# Fitting an antibody Fv to a TusA family sulfurtransferase

This site on a TusA family sulfurtransferase from Bacilli posed a problem of mixed chemistry. A binder had to cover a nonpolar patch of helix while accommodating lysines on one side, aspartates on another and the exposed backbone of a loop. All structures and binding effects described here were computed, and experiments might show something different.

Target: MSVDKVLDVKGLACPMIVKTKKAMDELEPGQVLEIYATDKGAKNDLTAWAKSSGHELLKHEEENGVLKS

Starting Fv: VH: EVKLEESGGGLVQPGGSLKLSCAASGFTLSGYVTSWVRQTPDKRLELVAATYSIGGRPYYPDSVKGRFTISRDRAKNTLYLQMSSLKSEDTAMYYCTRSSFDLGGYFEYWGQGTLVTVSA VL: DIVMTQSQKFMSTSVGDRVTVTCKASQNVDDYLAWYQQKPGQSPKGLIYSATTRYSGVPDRFIGSGSGTDFTLTISNVQSGDLAEYFCQQIETDRPTFGAGTKLELK

Predicted structure:
């Protein structure tokens, strides 16, 4: 799977989803964002946000998530 | 209509405790970033507690960490701020705020505030 | 913490004028910046987020500009209802911080 953009938000909680939204807004439909996050609730937050915003969470491992626009 | 209504402020002595409430209507708290921002008498604004996640994980600045606790009651759709070990520098108008999850930290909606005065 | 500096505490203007409120961050905050308006006796109200984007219902005479460390709020065609205090805020980090405010007054 090719990744079109990488976002590093390790160490952040507050601005993580705000920064994820900005990064996704810069992508075209079908493009893929890889996110590095250390916040303990990141998987749940990204899952919920992707669903409500119409994006697809393709996978989430310990420190990285992959979203498709 | 989105509404945030703070209550529970008052006069308290140093070392005392106070619990603030913020009744929310027009939306469900659990879907939003919610926070407490205070404004001191000199008009300076400071975040004192926030929930930045779906699970409501709290954030506190060092100035209040260990003394203030943010919490929610889902059944009452109410946000709380439990304050303890109060100091004179905690005197302020306390505002409840809300923002959409992907604009968290941008305080979109503010209540009218509730005044806390800490004085001997 | 990121220090947000609003160098002018007071600014004088007249109805119909154009006024510019400035805000400087102590380090790069990209466009993670908001502006708030607080009228006398009222709570703050959001005007602008992401440095340049107006909230719904905010008149287009409120114009946010800047990125990085230097930001402005320009109010064109000032109305009497715009006489208020204006605060900037960064949200680039886990601790959002505010400027000390700029109060807009009539000449």
């Amino acid at each position: 799977m090719s990744v079109d953009k990488v976002l590093d938000v390790k160490g952040l909680a507050c601005p993580m989803i705000v920064k994820t939204k900005k990064a996704m807004d810069e992508l075209e439909p079908g493009q893929v964002l890889e996110i590095y996050a250390t916040d303990k609730g990141a998987k749940n937050d990204l899952t919920a946000w992707a669903k409500s915003s119409g994006h697809e969470l393709l996978k989430h491992e310990e420190e990285n998530g992959v979203l498709k626009s | 209509e989105v509404k945030l209504e703070e209550s529970g402020g008052g006069l308290v002595q140093p070392g005392g405790s106070l619990k603030l409430s913020c009744a929310a209507s027009g939306f469900t708290l659990s879907g939003y970033v919610t926070s407490w921002v205070r404004q001191t008498p000199d008009k300076r604004l400071e975040l004192v507690a926030a929930t930045y996640s779906i699970g409501g994980r709290p954030y506190y600045p060092d100035s209040v960490k260990g003394r203030f606790t943010i919490s929610r009651d889902r059944a009452k759709n109410t946000l709380y701020l439990q304050m303890s070990s109060l100091k004179s520098e905690d005197t302020a108008m306390y505002y409840c705020t809300r923002s959409s999850f992907d604009l968290g930290g941008y305080f979109e909606y503010w209540g009218q505030g509730t005044l806390v005065t800490v004085s001997a | 913490d990121i220090v947000m500096t609003q160098s002018q505490k007071f600014m004088s203007t007249s109805v119909g004028d154009r006024v510019t409120v400035t805000c400087k961050a102590s380090q790069n905050v990209d466009d993670y910046l908001a502006w708030y308006q607080q009228k006398p006796g009222q709570s703050p109200k959001g005007l602008i987020y992401s440095a340049t984007t107006r909230y719904s219902g905010v008149p287009d005479r409120f114009i946010g500009s800047g990125s990085g460390t230097d930001f402005t709020l320009t109010i064109s065609n000032v109305q009497s209802g715009d006489l208020a205090e204006y605060f900037c805020q960064q949200i680039e980090t886990d601790r959002p911080t505010f400027g000390a405010g700029t109060k807009l007054e009539l000449k």

Numbering runs sequentially along each chain, without an antibody numbering scheme. Binder residues are marked heavy or light, and all others belong to the target. Each design added one mutation to the parent, the best design up to that point.

## Light Y32R

It seemed from the prediction that light Y32R was very unfavorable to binding. Light Tyr32, in CDR-L1, had rested against Val18, Lys19 and Lys22, whereas the arginine design could not be placed reliably. Losing the ring probably hurt, perhaps compounded by a positive charge beside the lysines.

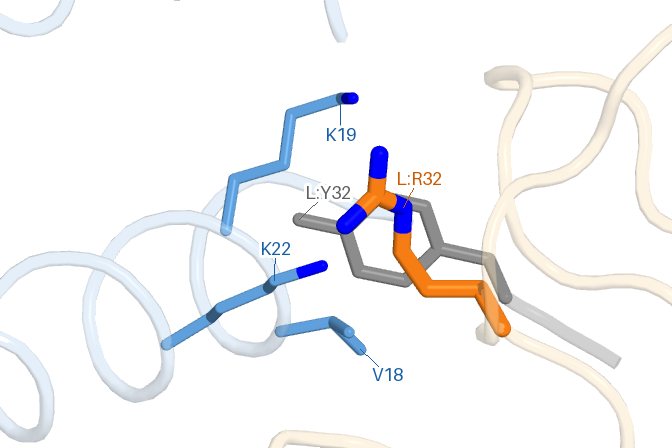
Light Y32R near Val18, Lys19 and Lys22, with the old side chain gray, the new one orange and target residues blue. Dashes in these pictures mark polar contacts in a single prediction; the text follows the consensus of the predictions, so the two can differ.

## Heavy F101Y

The predicted affinity of the heavy F101Y design came out behind the parent's. Heavy Phe101, in CDR-H3, had lain against Ile17, Asp45 and Trp49. Tyrosine left the binding geometry uncertain, so I could only suspect that this largely nonpolar spot accommodated a hydroxyl poorly.

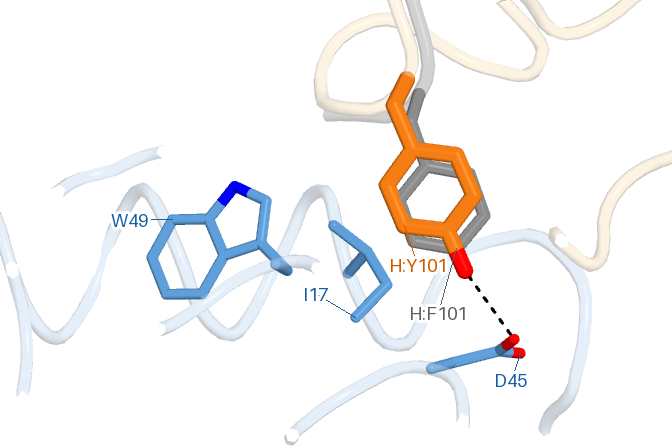
Heavy F101Y with Ile17, Asp45 and Trp49.

## Heavy D102F

Basically, heavy D102F pushed predicted binding sharply downward. Heavy Asp102, in CDR-H3, had touched Lys21 and hydrogen-bonded to Trp49, and no dependable complex emerged with phenylalanine. The ring could not replace that bond and may have been too bulky.

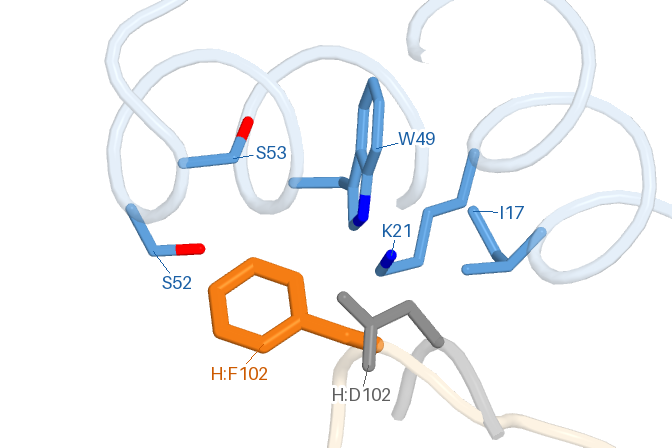
Heavy D102F with Ile17, Lys21, Trp49, Ser52 and Ser53.

## Heavy F101N

Heavy F101N appeared unfavorable to computed binding. The design's position on the target was unresolved, but a small polar amide would presumably cover Ile17 and Trp49 less well than the phenyl ring had.

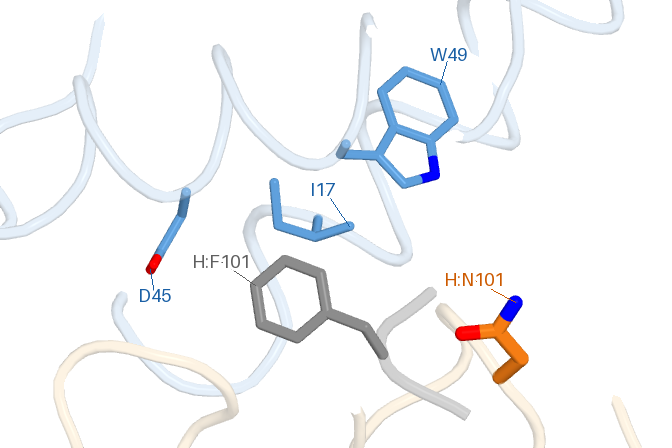
Heavy F101N, laid onto the parent's pose, with Ile17, Asp45 and Trp49.

## Light D94N

Set against the parent, light D94N came out ahead in predicted affinity. Light Asp94, in CDR-L3, had lain along Leu12, Ala13 and Cys14, hydrogen-bonding to the backbone of the latter two. Asparagine stayed against Leu12 and Ala13 but bonded to the backbone of Gly11 and Ala13. An amide can donate as well as accept hydrogen bonds, which probably suited this stretch of main chain. This design became the parent.

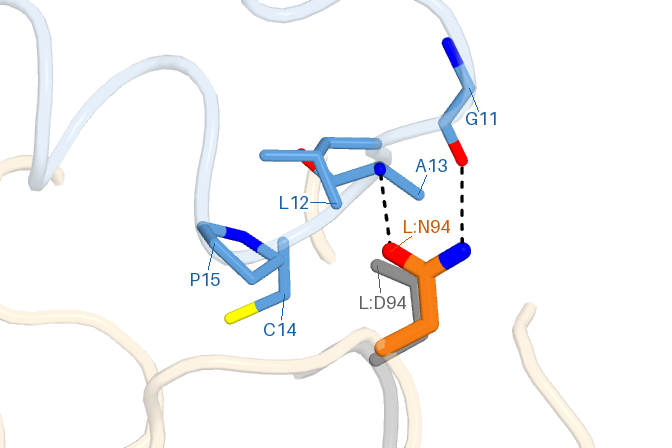
Light D94N with Gly11, Leu12, Ala13, Cys14 and Pro15.

## Light Y55F

Light Y55F moved modelled binding downward. Neither the tyrosine nor the phenylalanine at this CDR-L2 position touched the target consistently, so the contacts did not explain the loss.

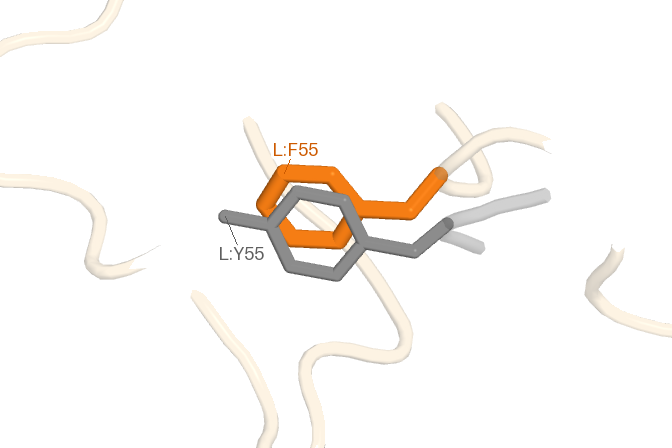
Light Y55F, with no target residue close enough to draw.

## Heavy F101Y with light Asn94 present

Placed in the new parent, heavy F101Y seemed unfavorable to predicted binding again. This time the tyrosine could be seen keeping the phenylalanine's contacts with Ile17, Asp45 and Trp49 and adding a hydrogen bond to Asp45. However, heavy Asp102 lost its bond to Trp49. Accommodating the hydroxyl may have shifted the loop, costing more than the new bond returned.

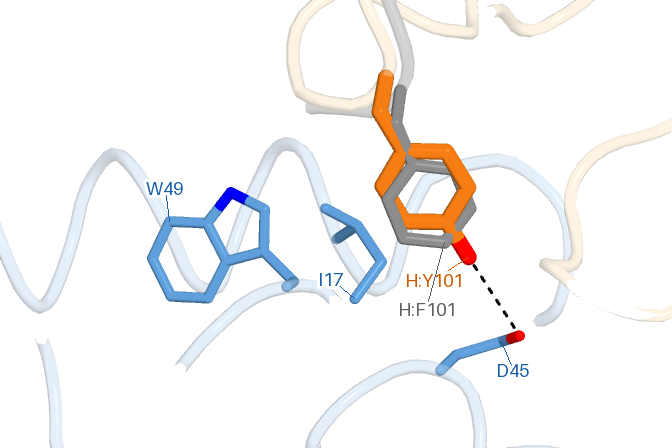
Heavy F101Y with Ile17, Asp45 and Trp49.

## Light N94F

The computed affinity of the light N94F design fell far behind the parent's. Light Asn94 had bonded to the Gly11 and Ala13 backbone, and phenylalanine yielded no trustworthy arrangement. Both aspartate and asparagine had offered compact hydrogen-bonding groups, which this position apparently needed.

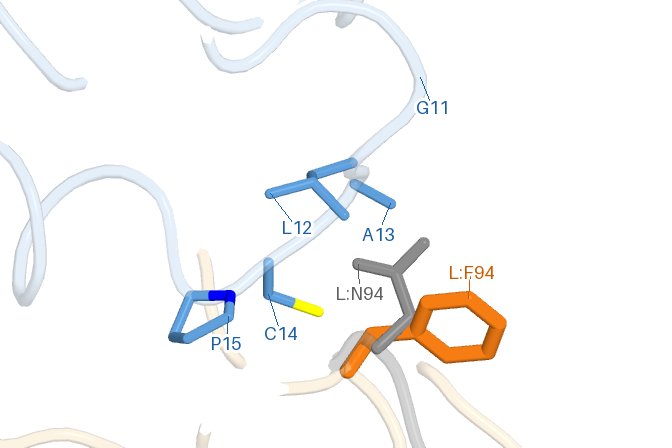
Light N94F with Gly11, Leu12, Ala13, Cys14 and Pro15.

## Heavy Y52H

In essence, heavy Y52H lowered predicted binding. Heavy Tyr52, in CDR-H2, had leaned on Cys14. Histidine reached both Ala13 and Cys14, but heavy Arg57 lost its salt bridge to Asp45. The larger ring may have helped organize its neighbors.

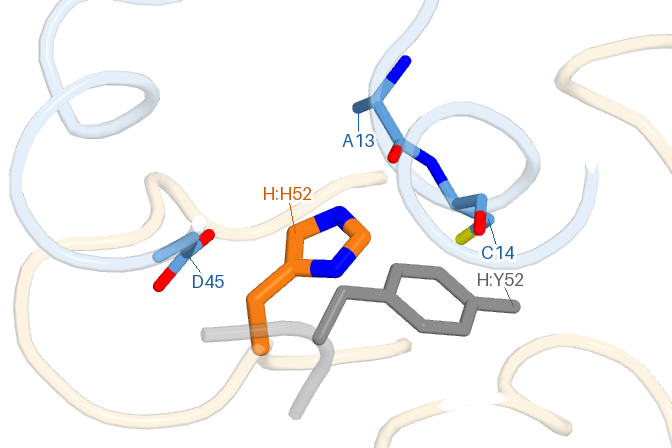
Heavy Y52H with Ala13, Cys14 and Asp45.

## Light Y32D

Light Y32D looked strongly unfavorable to binding in the model. An aspartate might have complemented Lys19 and Lys22, yet the design found no convincing placement. With both charges now faring badly, the likelier common cause was loss of the ring covering Val18 and the lysines' aliphatic stems.

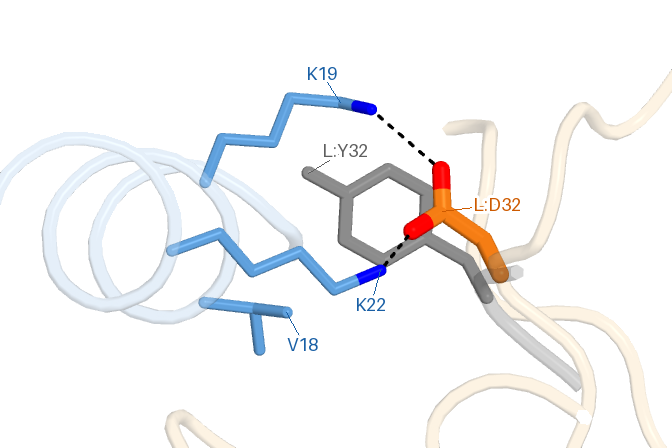
Light Y32D with Val18, Lys19 and Lys22.

## Heavy I54E

For heavy I54E, predicted affinity came out well behind the parent's. Heavy Ile54, in CDR-H2, had sat against Ala48 while its backbone hydrogen-bonded to Asp45. The glutamate complex was too uncertain to interpret, though replacing a nonpolar contact with a carboxylate near Asp45 would plausibly be repulsive.

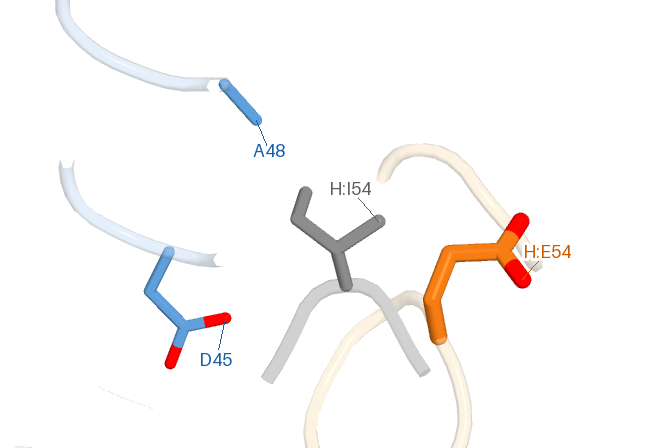
Heavy I54E, laid onto the parent's pose, with Asp45 and Ala48.

## Heavy S53D

Heavy S53D drove computed binding downward. Heavy Ser53, in CDR-H2, had only grazed Asp45. The new aspartate made no lasting contact, and the backbone bond from heavy Ile54 to Asp45 disappeared. Repulsion between the acids may have displaced the loop.

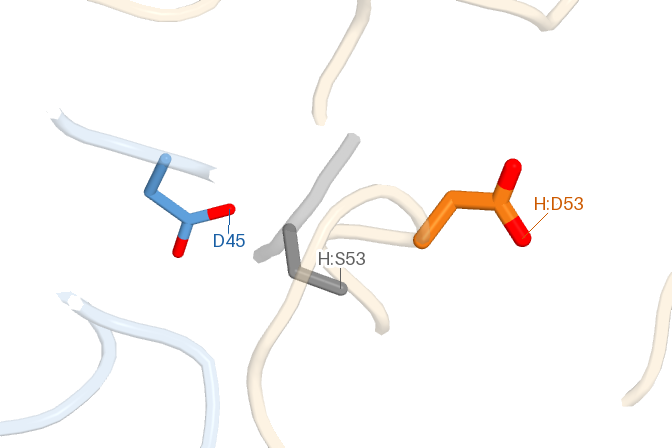
Heavy S53D with Asp45.

## Heavy G55A

It seemed that heavy G55A was favorable to predicted binding. Neither glycine nor alanine at this CDR-H2 position engaged the target steadily, so the contacts offered no explanation. Alanine restricts backbone freedom and might have steadied the loop. The mutation joined light D94N in the parent.

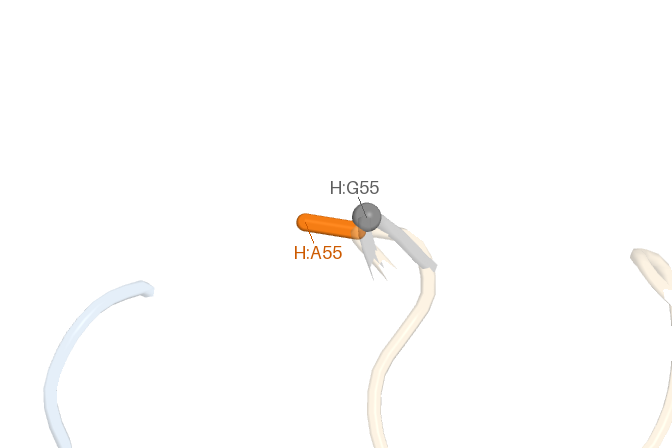
Heavy G55A, with no target residue close enough to draw.

## Heavy Y106F

The heavy Y106F design trailed the parent badly in predicted affinity. Heavy Tyr106, in CDR-H3, had merely brushed Val18, yet removing its hydroxyl left no credible docked structure. That slight contact could not account for the loss; the hydroxyl may have supported the Fv's own loop structure.

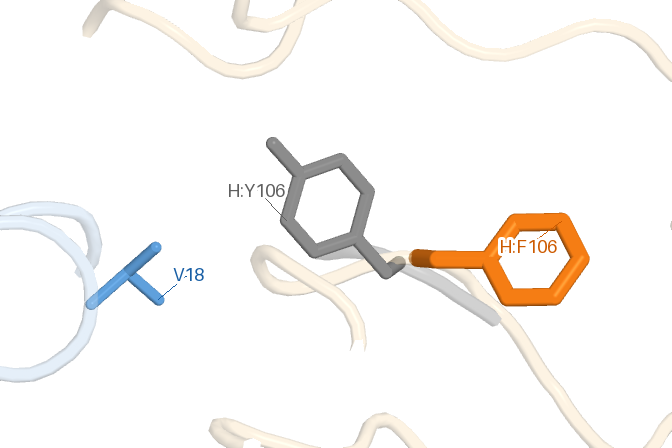
Heavy Y106F with Val18.

## Light Y32A

Basically, light Y32A sent modelled binding steeply downward. Alanine kept none of the tyrosine's steady contacts with Val18, Lys19 and Lys22, and light Glu92 also stopped packing against Lys19. Since alanine introduced no charge, this strengthened the inference that the tyrosine's broad surface mattered.

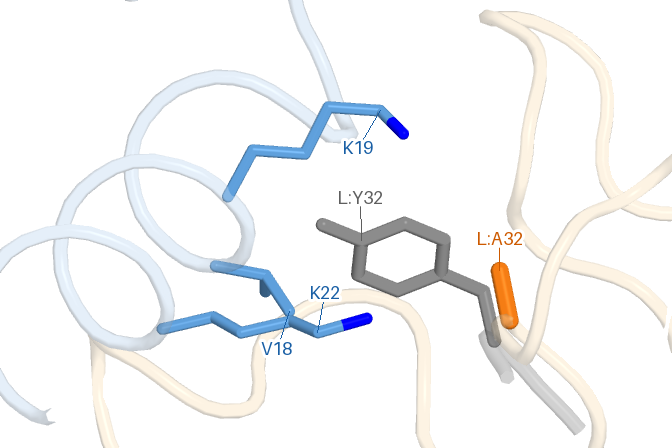
Light Y32A with Val18, Lys19 and Lys22.

## Heavy G105Y

Heavy G105Y appeared to favor binding in the prediction. Heavy Gly105, in CDR-H3, had scarcely reached Cys14, whereas tyrosine settled against it. The ring probably filled available space, and aromatic faces pair well with polarizable sulfur. The mutation was carried forward with light D94N and heavy G55A.

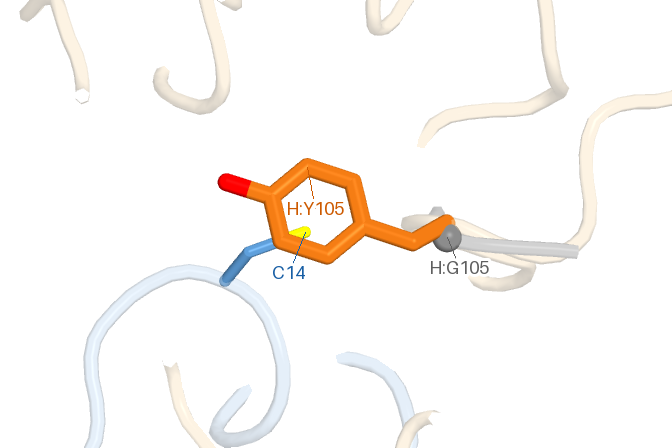
Heavy G105Y with Cys14.

## Heavy G104N

Against this parent, the predicted affinity of heavy G104N came out far behind. Heavy Gly104, in CDR-H3, had skimmed Cys14 and Val18. Asparagine pressed against Val18, but heavy Ile54 lost its packing against Asp45. A side chain here may have altered the loop's shape or the seating of the Fv.

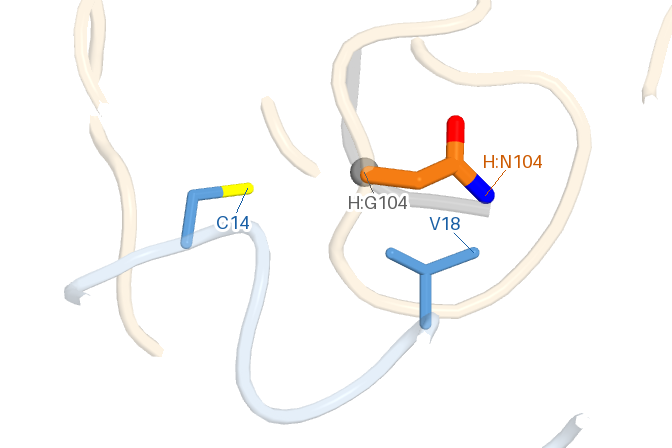
Heavy G104N with Cys14 and Val18.

## Heavy G104A

Heavy G104A pushed predicted binding downward. Alanine made the same faint contacts with Cys14 and Val18 as glycine, so these did not explain the result. Together with the larger loss for asparagine, it suggested tight space or a backbone conformation best suited to glycine.

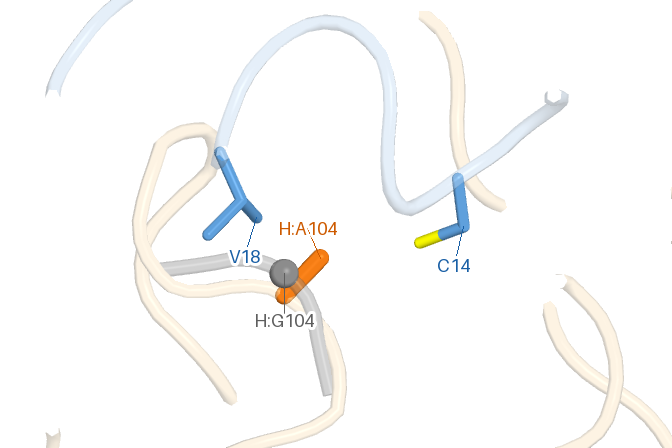
Heavy G104A with Cys14 and Val18.

## The best design and what the target wants

The best design combined light D94N, heavy G55A and heavy G105Y. Its interface was modelled with confidence, and its predicted binding was far better than that of the starting Fv.

Final Fv: VH: EVKLEESGGGLVQPGGSLKLSCAASGFTLSGYVTSWVRQTPDKRLELVAATYSIAGRPYYPDSVKGRFTISRDRAKNTLYLQMSSLKSEDTAMYYCTRSSFDLGYYFEYWGQGTLVTVSA VL: DIVMTQSQKFMSTSVGDRVTVTCKASQNVDDYLAWYQQKPGQSPKGLIYSATTRYSGVPDRFIGSGSGTDFTLTISNVQSGDLAEYFCQQIETNRPTFGAGTKLELK

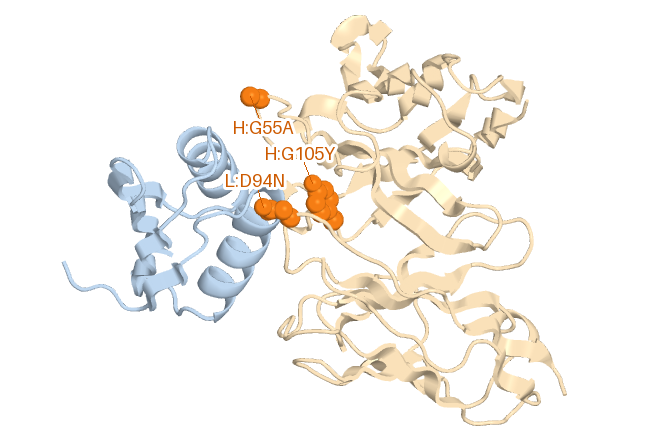
The final complex, with the target pale blue, the binder pale orange and side chains that differ from the start as orange spheres.

In this complex heavy Tyr52 hydrogen-bonded to Asp39, while heavy Arg57 had exchanged its original salt bridges with Asp39 and Asp45 for a bond to the Lys40 backbone. I could not assign that rearrangement to any one mutation.

The predictions favored aromatic cover for the nonpolar surfaces: light Tyr32 over Val18 and the stems of Lys19 and Lys22, heavy Phe101 against Ile17 and Trp49, and heavy Tyr52 and Tyr105 against Cys14. They also favored compact polar partners, with light Asn94 bonding to the Gly11 and Ala13 backbone and heavy Asp102 to Trp49. Heavy Ile54 supplied a nonpolar side chain for Ala48 and a backbone bond to Asp45. Light Asp31 and Glu92 formed salt bridges with Lys22 and Lys19, respectively, and light Ile91 covered Val18, although these positions were never varied.

Among residues with little or no target contact, the predictions preferred heavy Ala55, Gly104 and Tyr106, along with light Tyr55. They argued against acids in CDR-H2 near Asp45, phenylalanine in place of the compact hydrogen-bonding residues, removal of the light Tyr32 ring, and added polarity at heavy position 101. An extra contact was not favored where it came at the expense of an established one elsewhere.